Designing a nanobody against HypA

The target is HypA from the Terrabacteria group, a maturation factor that helps deliver nickel to hydrogenase. The site lies mostly on its beta strands, with neighbouring loops and a helix tryptophan, and it offers a mix of exposed backbone, aromatic rings and charged side chains.

Target sequence: MHETDMTKALIFTVKGWLAEQPGHPAVERVHLTVGEFTCVEPVSLKFAFEAQTQGTFLDGVELVIDETPLIAFCHRCQHEYRPQIGLQYACPSCQSPMDDIRSGRELKIGRVEFSV

Starting nanobody sequence: EVQLVESGGGVVQPGGSLRLSCAASGFTSRRHTMYWYRQAAGIERELIAAISGYNKIKYVDSVKGRFTISRDNSENTMYLQMNSLRAEDTGLYYCARIRVIIDLDEFDASRQSSWGQGTLVTVSS

Backbone model:
Amino acid sequence: MHETDMTKALIFTVKGWLAEQPGHPAVERVHLTVGEFTCVEPVSLKFAFEAQTQGTFLDGVELVIDETPLIAFCHRCQHEYRPQIGLQYACPSCQSPMDDIRSGRELKIGRVEFSV
Amino acid sequence: EVQLVESGGGVVQPGGSLRLSCAASGFTSRRHTMYWYRQAAGIERELIAAISGYNKIKYVDSVKGRFTISRDNSENTMYLQMNSLRAEDTGLYYCARIRVIIDLDEFDASRQSSWGQGTLVTVSS
Repeated sequence: MHETDMTKALIFTVKGWLAEQPGHPAVERVHLTVGEFTCVEPVSLKFAFEAQTQGTFLDGVELVIDETPLIAFCHRCQHEYRPQIGLQYACPSCQSPMDDIRSGRELKIGRVEFSV
Repeated sequence: EVQLVESGGGVVQPGGSLRLSCAASGFTSRRHTMYWYRQAAGIERELIAAISGYNKIKYVDSVKGRFTISRDNSENTMYLQMNSLRAEDTGLYYCARIRVIIDLDEFDASRQSSWGQGTLVTVSS
């Protein structure tokens, strides 16, 4: 997944949301939730965001990345577990395959901060 | 805990100058929009100046050209230089951090504001 393409989608989403808001408020900060199973590198994403927002309505806006871990739920054992990305995805207790991901796939805008 | 502490107020003659300070703690102020407000007796607080983290500065017309807002990010402190003071500038001066946060998961909006206790400026003969 290429951080430049993710940044374009993020800018498009913020622009669409802002167009629905009365008064066209000034954006100061965007909080993006990024799951570790997305394989997104936060430093690279921030760099791409800054580069693509220069000279736009988002110029100078701070991108804050809130990372979430990969968490799966084992229905056989009835508990959450943390798969080892790249190594082991099955439940460590019973070896049931990973089939219920509870967090770690997020790529969404969580919060937006505006000046008054 | 976010705290804002104003200082530098006092008594000054018309035409005089004062420099107000707003020391911030509990957050790093350089990327936030910060505000100066004033309140004369019996009147609602009024915005007089704002400085954003993106080098945007705004003043109300009544202070434009006489007041200068600035900040020192190394000391986490905002300043208001007040020149050519007039009797109508008398009042209690506050600094503030005010922002609106929209939570897209909860479909909720909140206004967050932090204020100092104010510093009194009196312009009289």

Every effect on binding described here, like every structure, is computed rather than measured. Residues are numbered sequentially along each chain, not by an antibody scheme. All mutations are in the binder, and each mutant is made from and compared with the template, the best design so far.

In the starting design, the binder's CDR3 loop runs along a target strand, with V100, I102 and L104 forming backbone hydrogen bonds to target F114, V112 and G110 respectively. CDR1 meets target E28 and R29, and CDR2 reaches target G60.

What happens with Y to D at position 54, I to T at position 101 and I to F at position 102?

Prediction: Predicted affinity falls sharply, and the template stays. Binder Y54 in CDR2 had rested on target G60 and hydrogen bonded to its backbone. In CDR3, I101 had lain against target R111 and E113, and I102 against W17 and F114. The mutant cannot be placed reliably on the target, so its contacts are unknown, and no single mutation can be blamed.

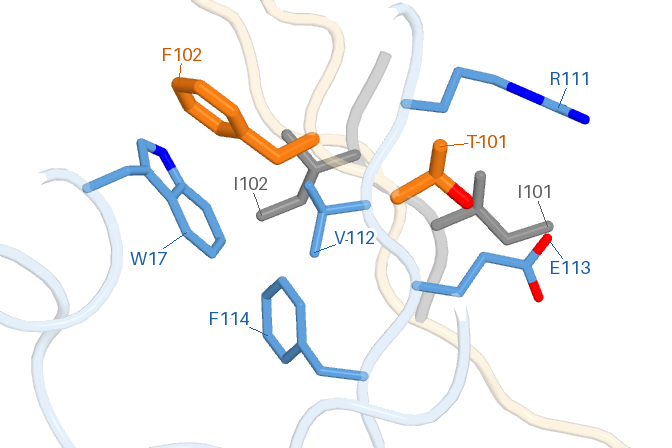
Binder I to T at position 101 and I to F at position 102, with old side chains in gray, new ones in orange and target W17, R111, V112, E113 and F114 in blue. In every panel, a dashed line is a polar contact in that particular model; some don't hold up in repeat predictions, and the text doesn't count them.

What does R to L at position 99 do?

Prediction: The mutant is set aside because predicted affinity falls. Binder R99 in CDR3 forms a salt bridge with target E113, although it also sits near the like charge of target R29. Leucine removes both attraction and repulsion. A wholly nonpolar side chain may sit poorly among these charges, but there is no dependable model of the complex to confirm it.

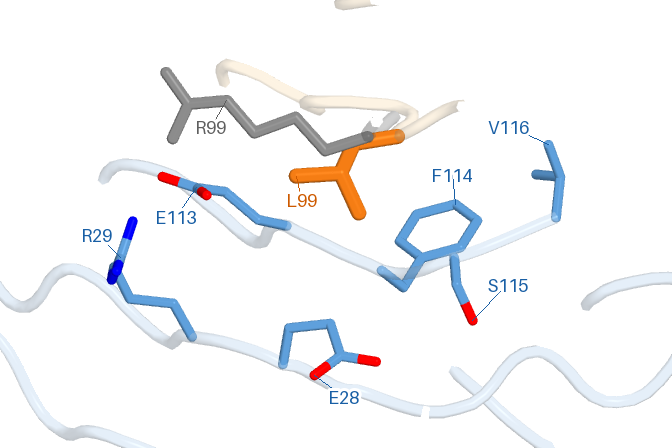
Binder R to L at position 99, shown with target residues including E28, R29 and E113.

How about D to E at position 103?

Prediction: Predicted affinity falls, so aspartate is kept. Binder D103 lies against target R111, and glutamate carries the same charge on a chain one carbon longer. Reach or local shape may therefore matter here, though the mutant's binding geometry is uncertain.

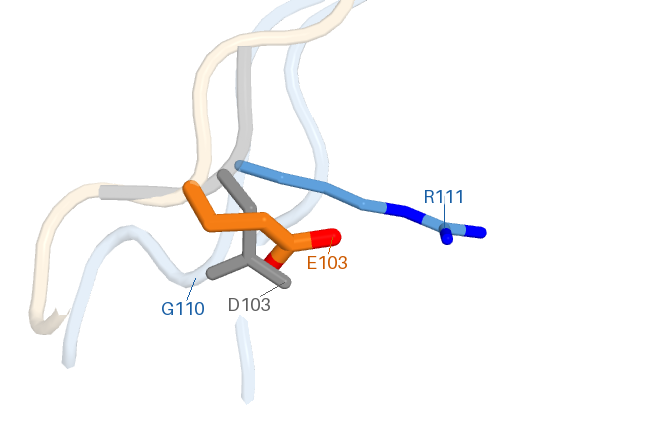
Binder D to E at position 103, with target G110 and R111.

What follows from Y to L at position 54, I to V at position 102 and D to Q at position 105?

Prediction: Predicted affinity holds about level, and the template is unchanged. Binder L54 still touches target G60 but lacks tyrosine's hydrogen bond. V102 keeps the contacts with target W17, F114 and V112, while Q105 rests on target K108 without the former salt bridge. Binder I101 also loses target E113, and D103 loses target R111. These changes either cost little or offset one another.

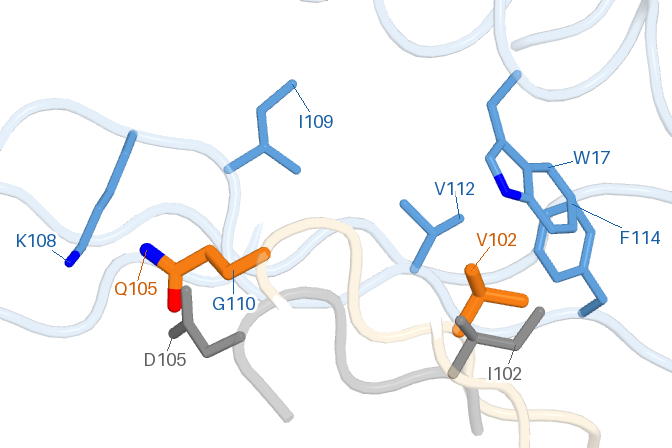
Binder I to V at position 102 and D to Q at position 105, with target residues including W17, K108, V112 and F114.

What if the mutant has R to E at position 31, V to T at position 100 and D to S at position 105?

Prediction: There is a large fall in predicted affinity, and none of the three is kept. The backbones of binder R31 and V100 had bonded to target R29 and F114 respectively, and D105 had paired with target K108. The mutations reverse a charge near an acidic part of the target, make a strand position more polar and remove a salt bridge partner. Any could contribute, and no trustworthy structure emerges to separate them.

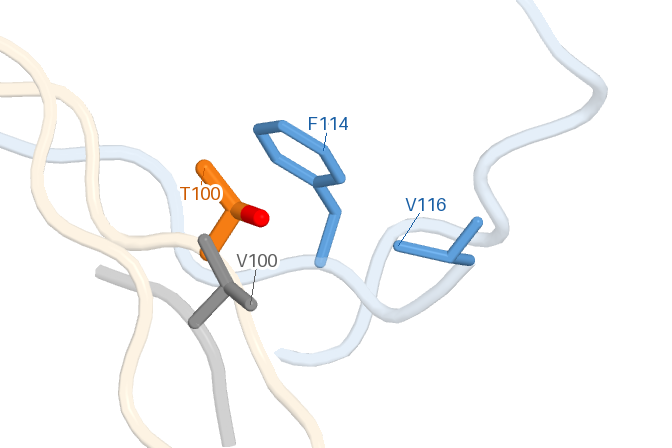
A close-up of binder V to T at position 100, with target F114 and V116.

How does R to I at position 99 fare?

Prediction: Predicted affinity falls, and arginine stays. Like leucine, isoleucine cannot form the salt bridge to target E113, and it leaves the binder's placement unresolved. Together the two mutants suggest that an aliphatic side chain is a poor match for this charged patch.

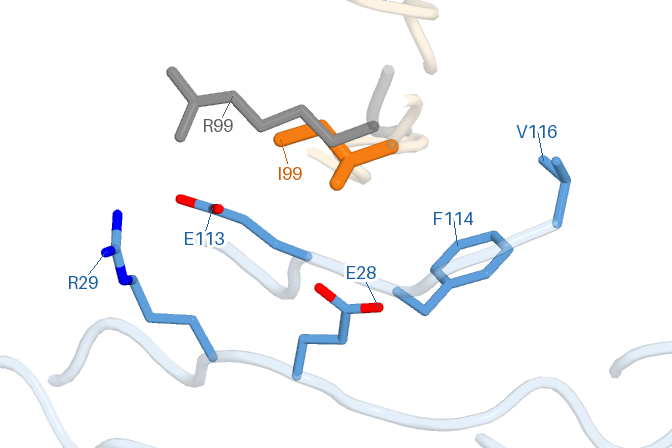
Binder R to I at position 99, with target E28, R29, E113, F114 and V116.

What comes of R to Y at position 99, L to F at position 104 and A to R at position 109?

Prediction: Predicted affinity rises, and this mutant becomes the template. Binder Y99 lies against target E113, giving up the salt bridge but also the repulsion from target R29. F104 retains leucine's backbone bond and its contacts with target W17 and I109, and its broader ring also covers G110 and V112. Binder R109 grazes target Q21, where alanine had no lasting contact.

In CDR1, R31 gains contacts with target D59 and G60 and H32 meets target E28, while Y35 loses its hydrogen bond to target V116. Fuller packing and less repulsion are plausible causes of the gain, but the credit belongs to the three mutations together.

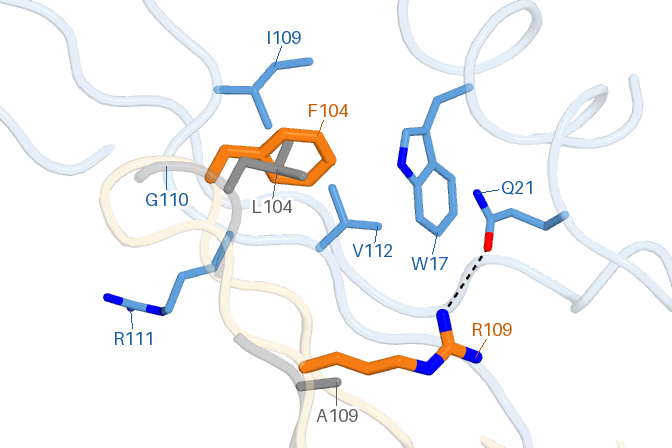
Binder L to F at position 104 and A to R at position 109, with target W17, Q21 and I109 through V112.

What is the effect of Y to L at position 99?

Prediction: Predicted affinity falls, so tyrosine remains. Leucine leaves target E113 and touches E28, F114 and S115 instead. The binder gains contacts with target V116, but its T33 loses hydrogen bonding to target E28 and its R31 comes off target G60. Tyrosine's ring and polar tip may suit this charged surface better while keeping CDR1 seated.

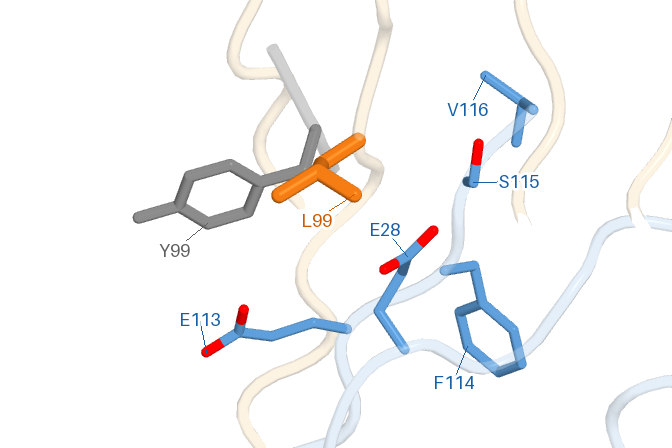
Binder Y to L at position 99, shown with target E28 and E113 through V116.

What about T to S at position 28, R to N at position 31 and F to W at position 104?

Prediction: Predicted affinity falls steeply, and the template stands. Binder T28 had only brushed target E62, but R31 had hydrogen bonded to the backbone of target V27, F57 and D59 and lain along L58, G60 and V61. Asparagine may be too short for that role, and tryptophan may be too bulky for the space F104 fills beside target W17. Both ideas are tentative, since the mutations come together and yield no reliable complex.

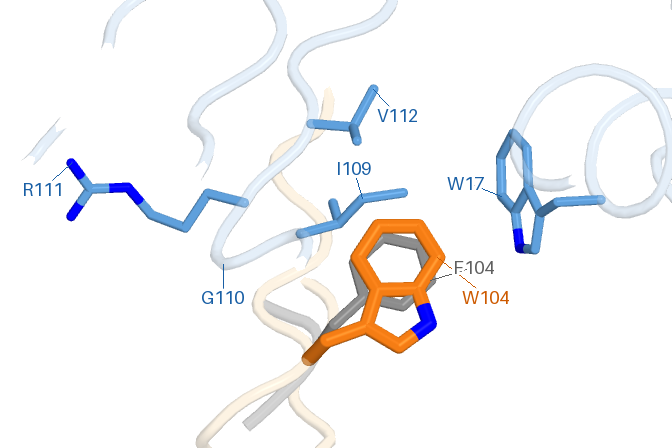
A close-up of binder F to W at position 104, with target W17 and I109 through V112.

What does I to Y at position 102 bring?

Prediction: A rise in predicted affinity makes this the new template. Tyrosine keeps the backbone bond to target V112 and the contact with W17, but no longer touches F114. Elsewhere, binder T33 gains a hydrogen bond to target S115, and I101 loses contact with target E113. An aromatic ring with a polar tip may suit the surface of W17, although the contacts alone do not explain the gain.

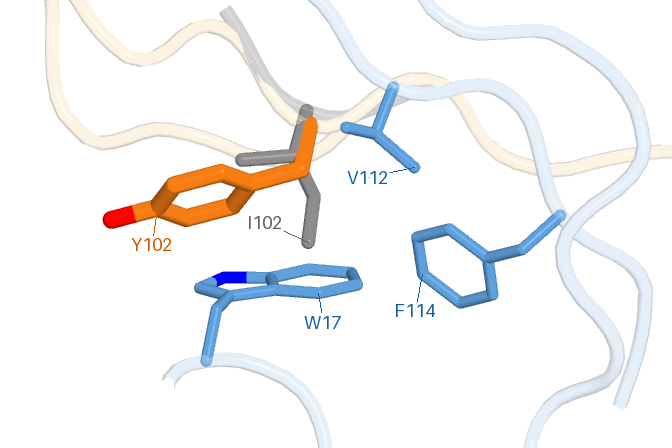
Binder I to Y at position 102, with target W17, V112 and F114.

What happens with I to T at position 101 by itself?

Prediction: Predicted affinity rises, and T101 joins the template. Threonine rests on target R111 as isoleucine did. It keeps the branched shape that favors a strand while being smaller and more polar, which may suit a charged neighbour. CDR1 also adjusts: F27 settles on target R29 and T28 hydrogen bonds to target E62, while H32 leaves target E28. This mutation was part of the first mutant, so a losing combination can contain a change that helps in another setting.

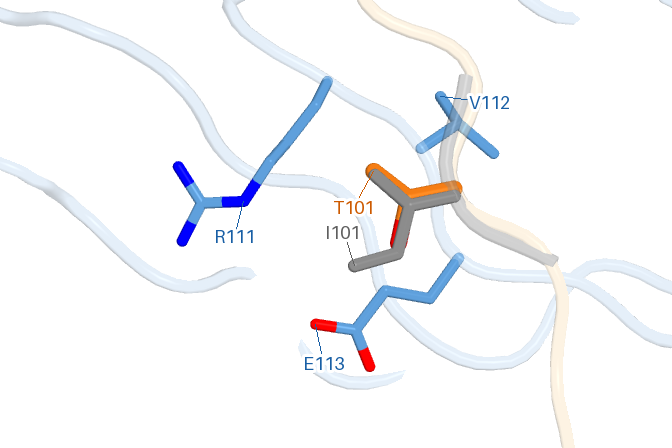
Binder I to T at position 101, with target R111, V112 and E113.

How does Y to M at position 102 turn out?

Prediction: With methionine, predicted affinity falls, and tyrosine is retained. M102 still touches target W17 and bonds to the V112 backbone. However, binder F27 and T28 lose their hold on target R29 and E62, while H32 moves against target E28 and R29. A flexible chain may position the binder less well than tyrosine's rigid ring.

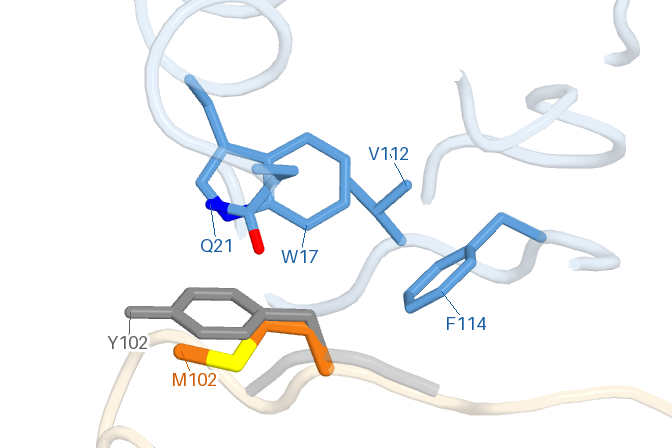
Binder Y to M at position 102, shown with target W17, Q21, V112 and F114.

What results from R to S at position 30, Y to D at position 54 and Y to R at position 99?

Prediction: Predicted affinity falls a long way, and the mutant is dropped. Binder R30 had formed a salt bridge with target D59 and a backbone bond with G60, and Y54 had lightly touched target A26 and F57. Neither S30 nor D54 holds a steady contact. R99 restores the salt bridge to target E113 along with the repulsion from R29. The binder shifts, bringing H32 onto target E28 and S115 and parting F27 and T28 from target R29 and E62. Losing R30 is a plausible cause, but it is not tested alone.

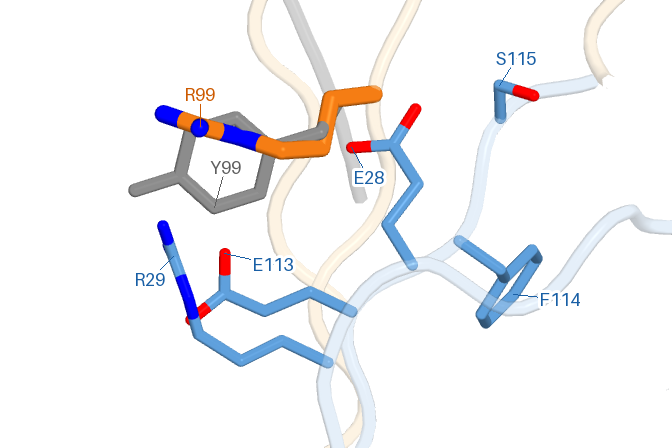
A close-up of binder Y to R at position 99, with target E28, R29, E113, F114 and S115.

And F to Y at position 27, T to K at position 28 and S to R at position 29?

Prediction: The template stays, as predicted affinity falls sharply. Binder F27 had lain on target R29, T28 had hydrogen bonded to target E62, and S29 had bonded to target E28, G60 and E62. Now binder Y27 and R29 only skim the surface, and K28 makes no stable contact. Binder R30 also loses its backbone bond to target G60. Long positive side chains might seem suited to this acidic patch, but small polar ones probably allow the close approach that its hydrogen bonds need.

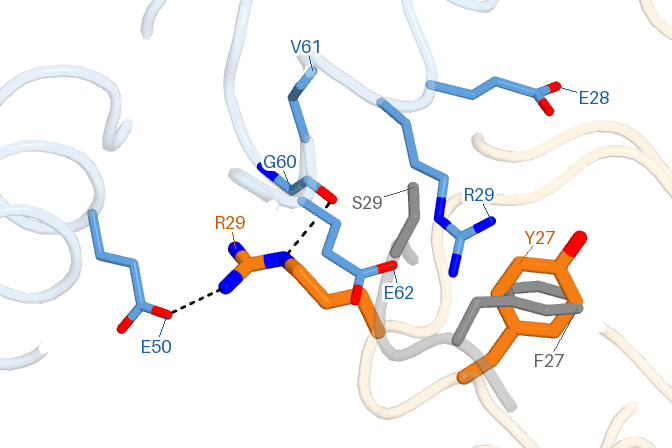
Binder F to Y at position 27 and S to R at position 29, with target residues including E28, R29, G60 and E62.

What does Y to I at position 102 do in this template?

Prediction: Predicted affinity falls heavily, so Y102 is kept. Isoleucine regains target F114 while keeping W17 and the V112 backbone bond, and binder D103 meets target R111. Binder S29 loses its backbone bond to target E62. These modest changes do not explain so large a fall, but the result agrees with the earlier preference for tyrosine.

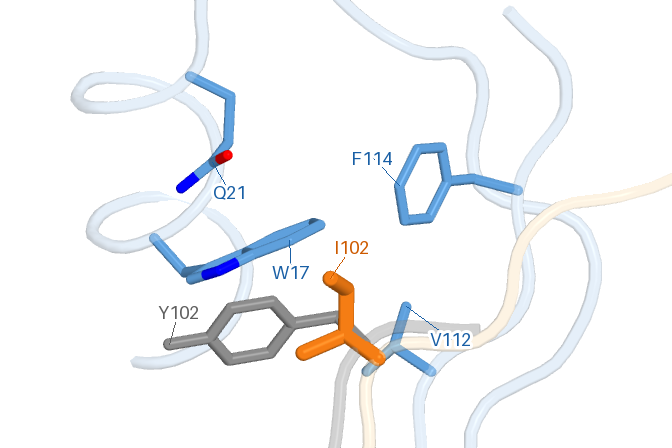
Binder Y to I at position 102, with target W17, Q21, V112 and F114.

What is the outcome of T to I at position 33?

Prediction: A large fall in predicted affinity leaves the template unchanged. Binder T33 in CDR1 hydrogen bonds to target S115 and, through its backbone, to target E28. Isoleucine has no hydroxyl and merely rests on S115, and binder F27 and T28 lose their contacts with target R29 and E62. Threonine appears to help hold the whole loop in place.

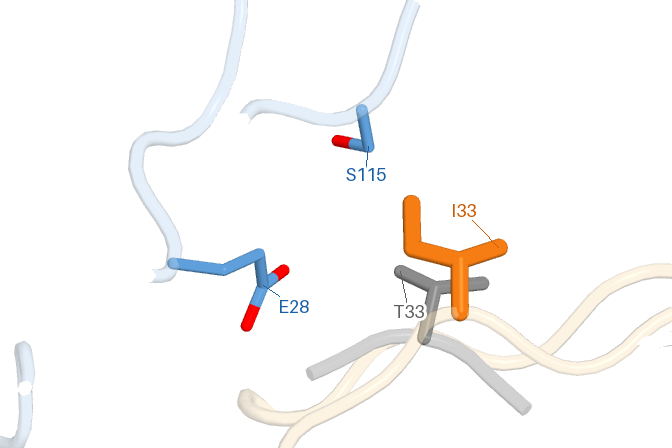
Binder T to I at position 33, shown with target E28 and S115.

The best design is therefore the template carrying R to Y at position 99, I to T at position 101, I to Y at position 102, L to F at position 104 and A to R at position 109. Its predicted affinity is far above that of the starting design, and its interface is modelled with confidence.

Final sequence: EVQLVESGGGVVQPGGSLRLSCAASGFTSRRHTMYWYRQAAGIERELIAAISGYNKIKYVDSVKGRFTISRDNSENTMYLQMNSLRAEDTGLYYCARIYVTYDFDEFDRSRQSSWGQGTLVTVSS

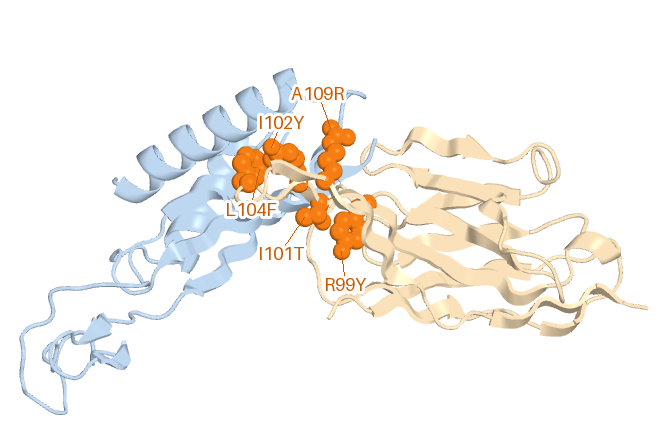
The whole final complex, with the target in pale blue, the binder in pale orange and the side chains that differ from the starting design as orange spheres.

The predictions favor a binder that pairs CDR3 with the target strand from G110 to F114, through the backbone at binder positions 100, 102 and 104. Beside target W17 they favor tyrosine at 102 over isoleucine or methionine. Threonine at 101 does better than isoleucine against target R111, and tyrosine at 99 does better than leucine by target E113. Phenylalanine at 104 covers the patch around target W17 and I109, and arginine at 109 reaches target Q21 and F114, though neither is tested alone. Binder R97 forms salt bridges with target E28 and E113, and D105 pairs with target K108, a link that one mutant gives up at no net predicted cost.

In CDR1, the predictions favor keeping F27 against target R29, small hydroxyl side chains at 28, 29 and 33 for hydrogen bonding, and arginines at 30 and 31 beside target D59 and G60. They disfavor aliphatic side chains at 99, isoleucine at 33 and glutamate at 103. On the weaker evidence of combined mutations, they also disfavor long charged side chains at 28 and 29, tryptophan at 104 and the loss of either CDR1 arginine.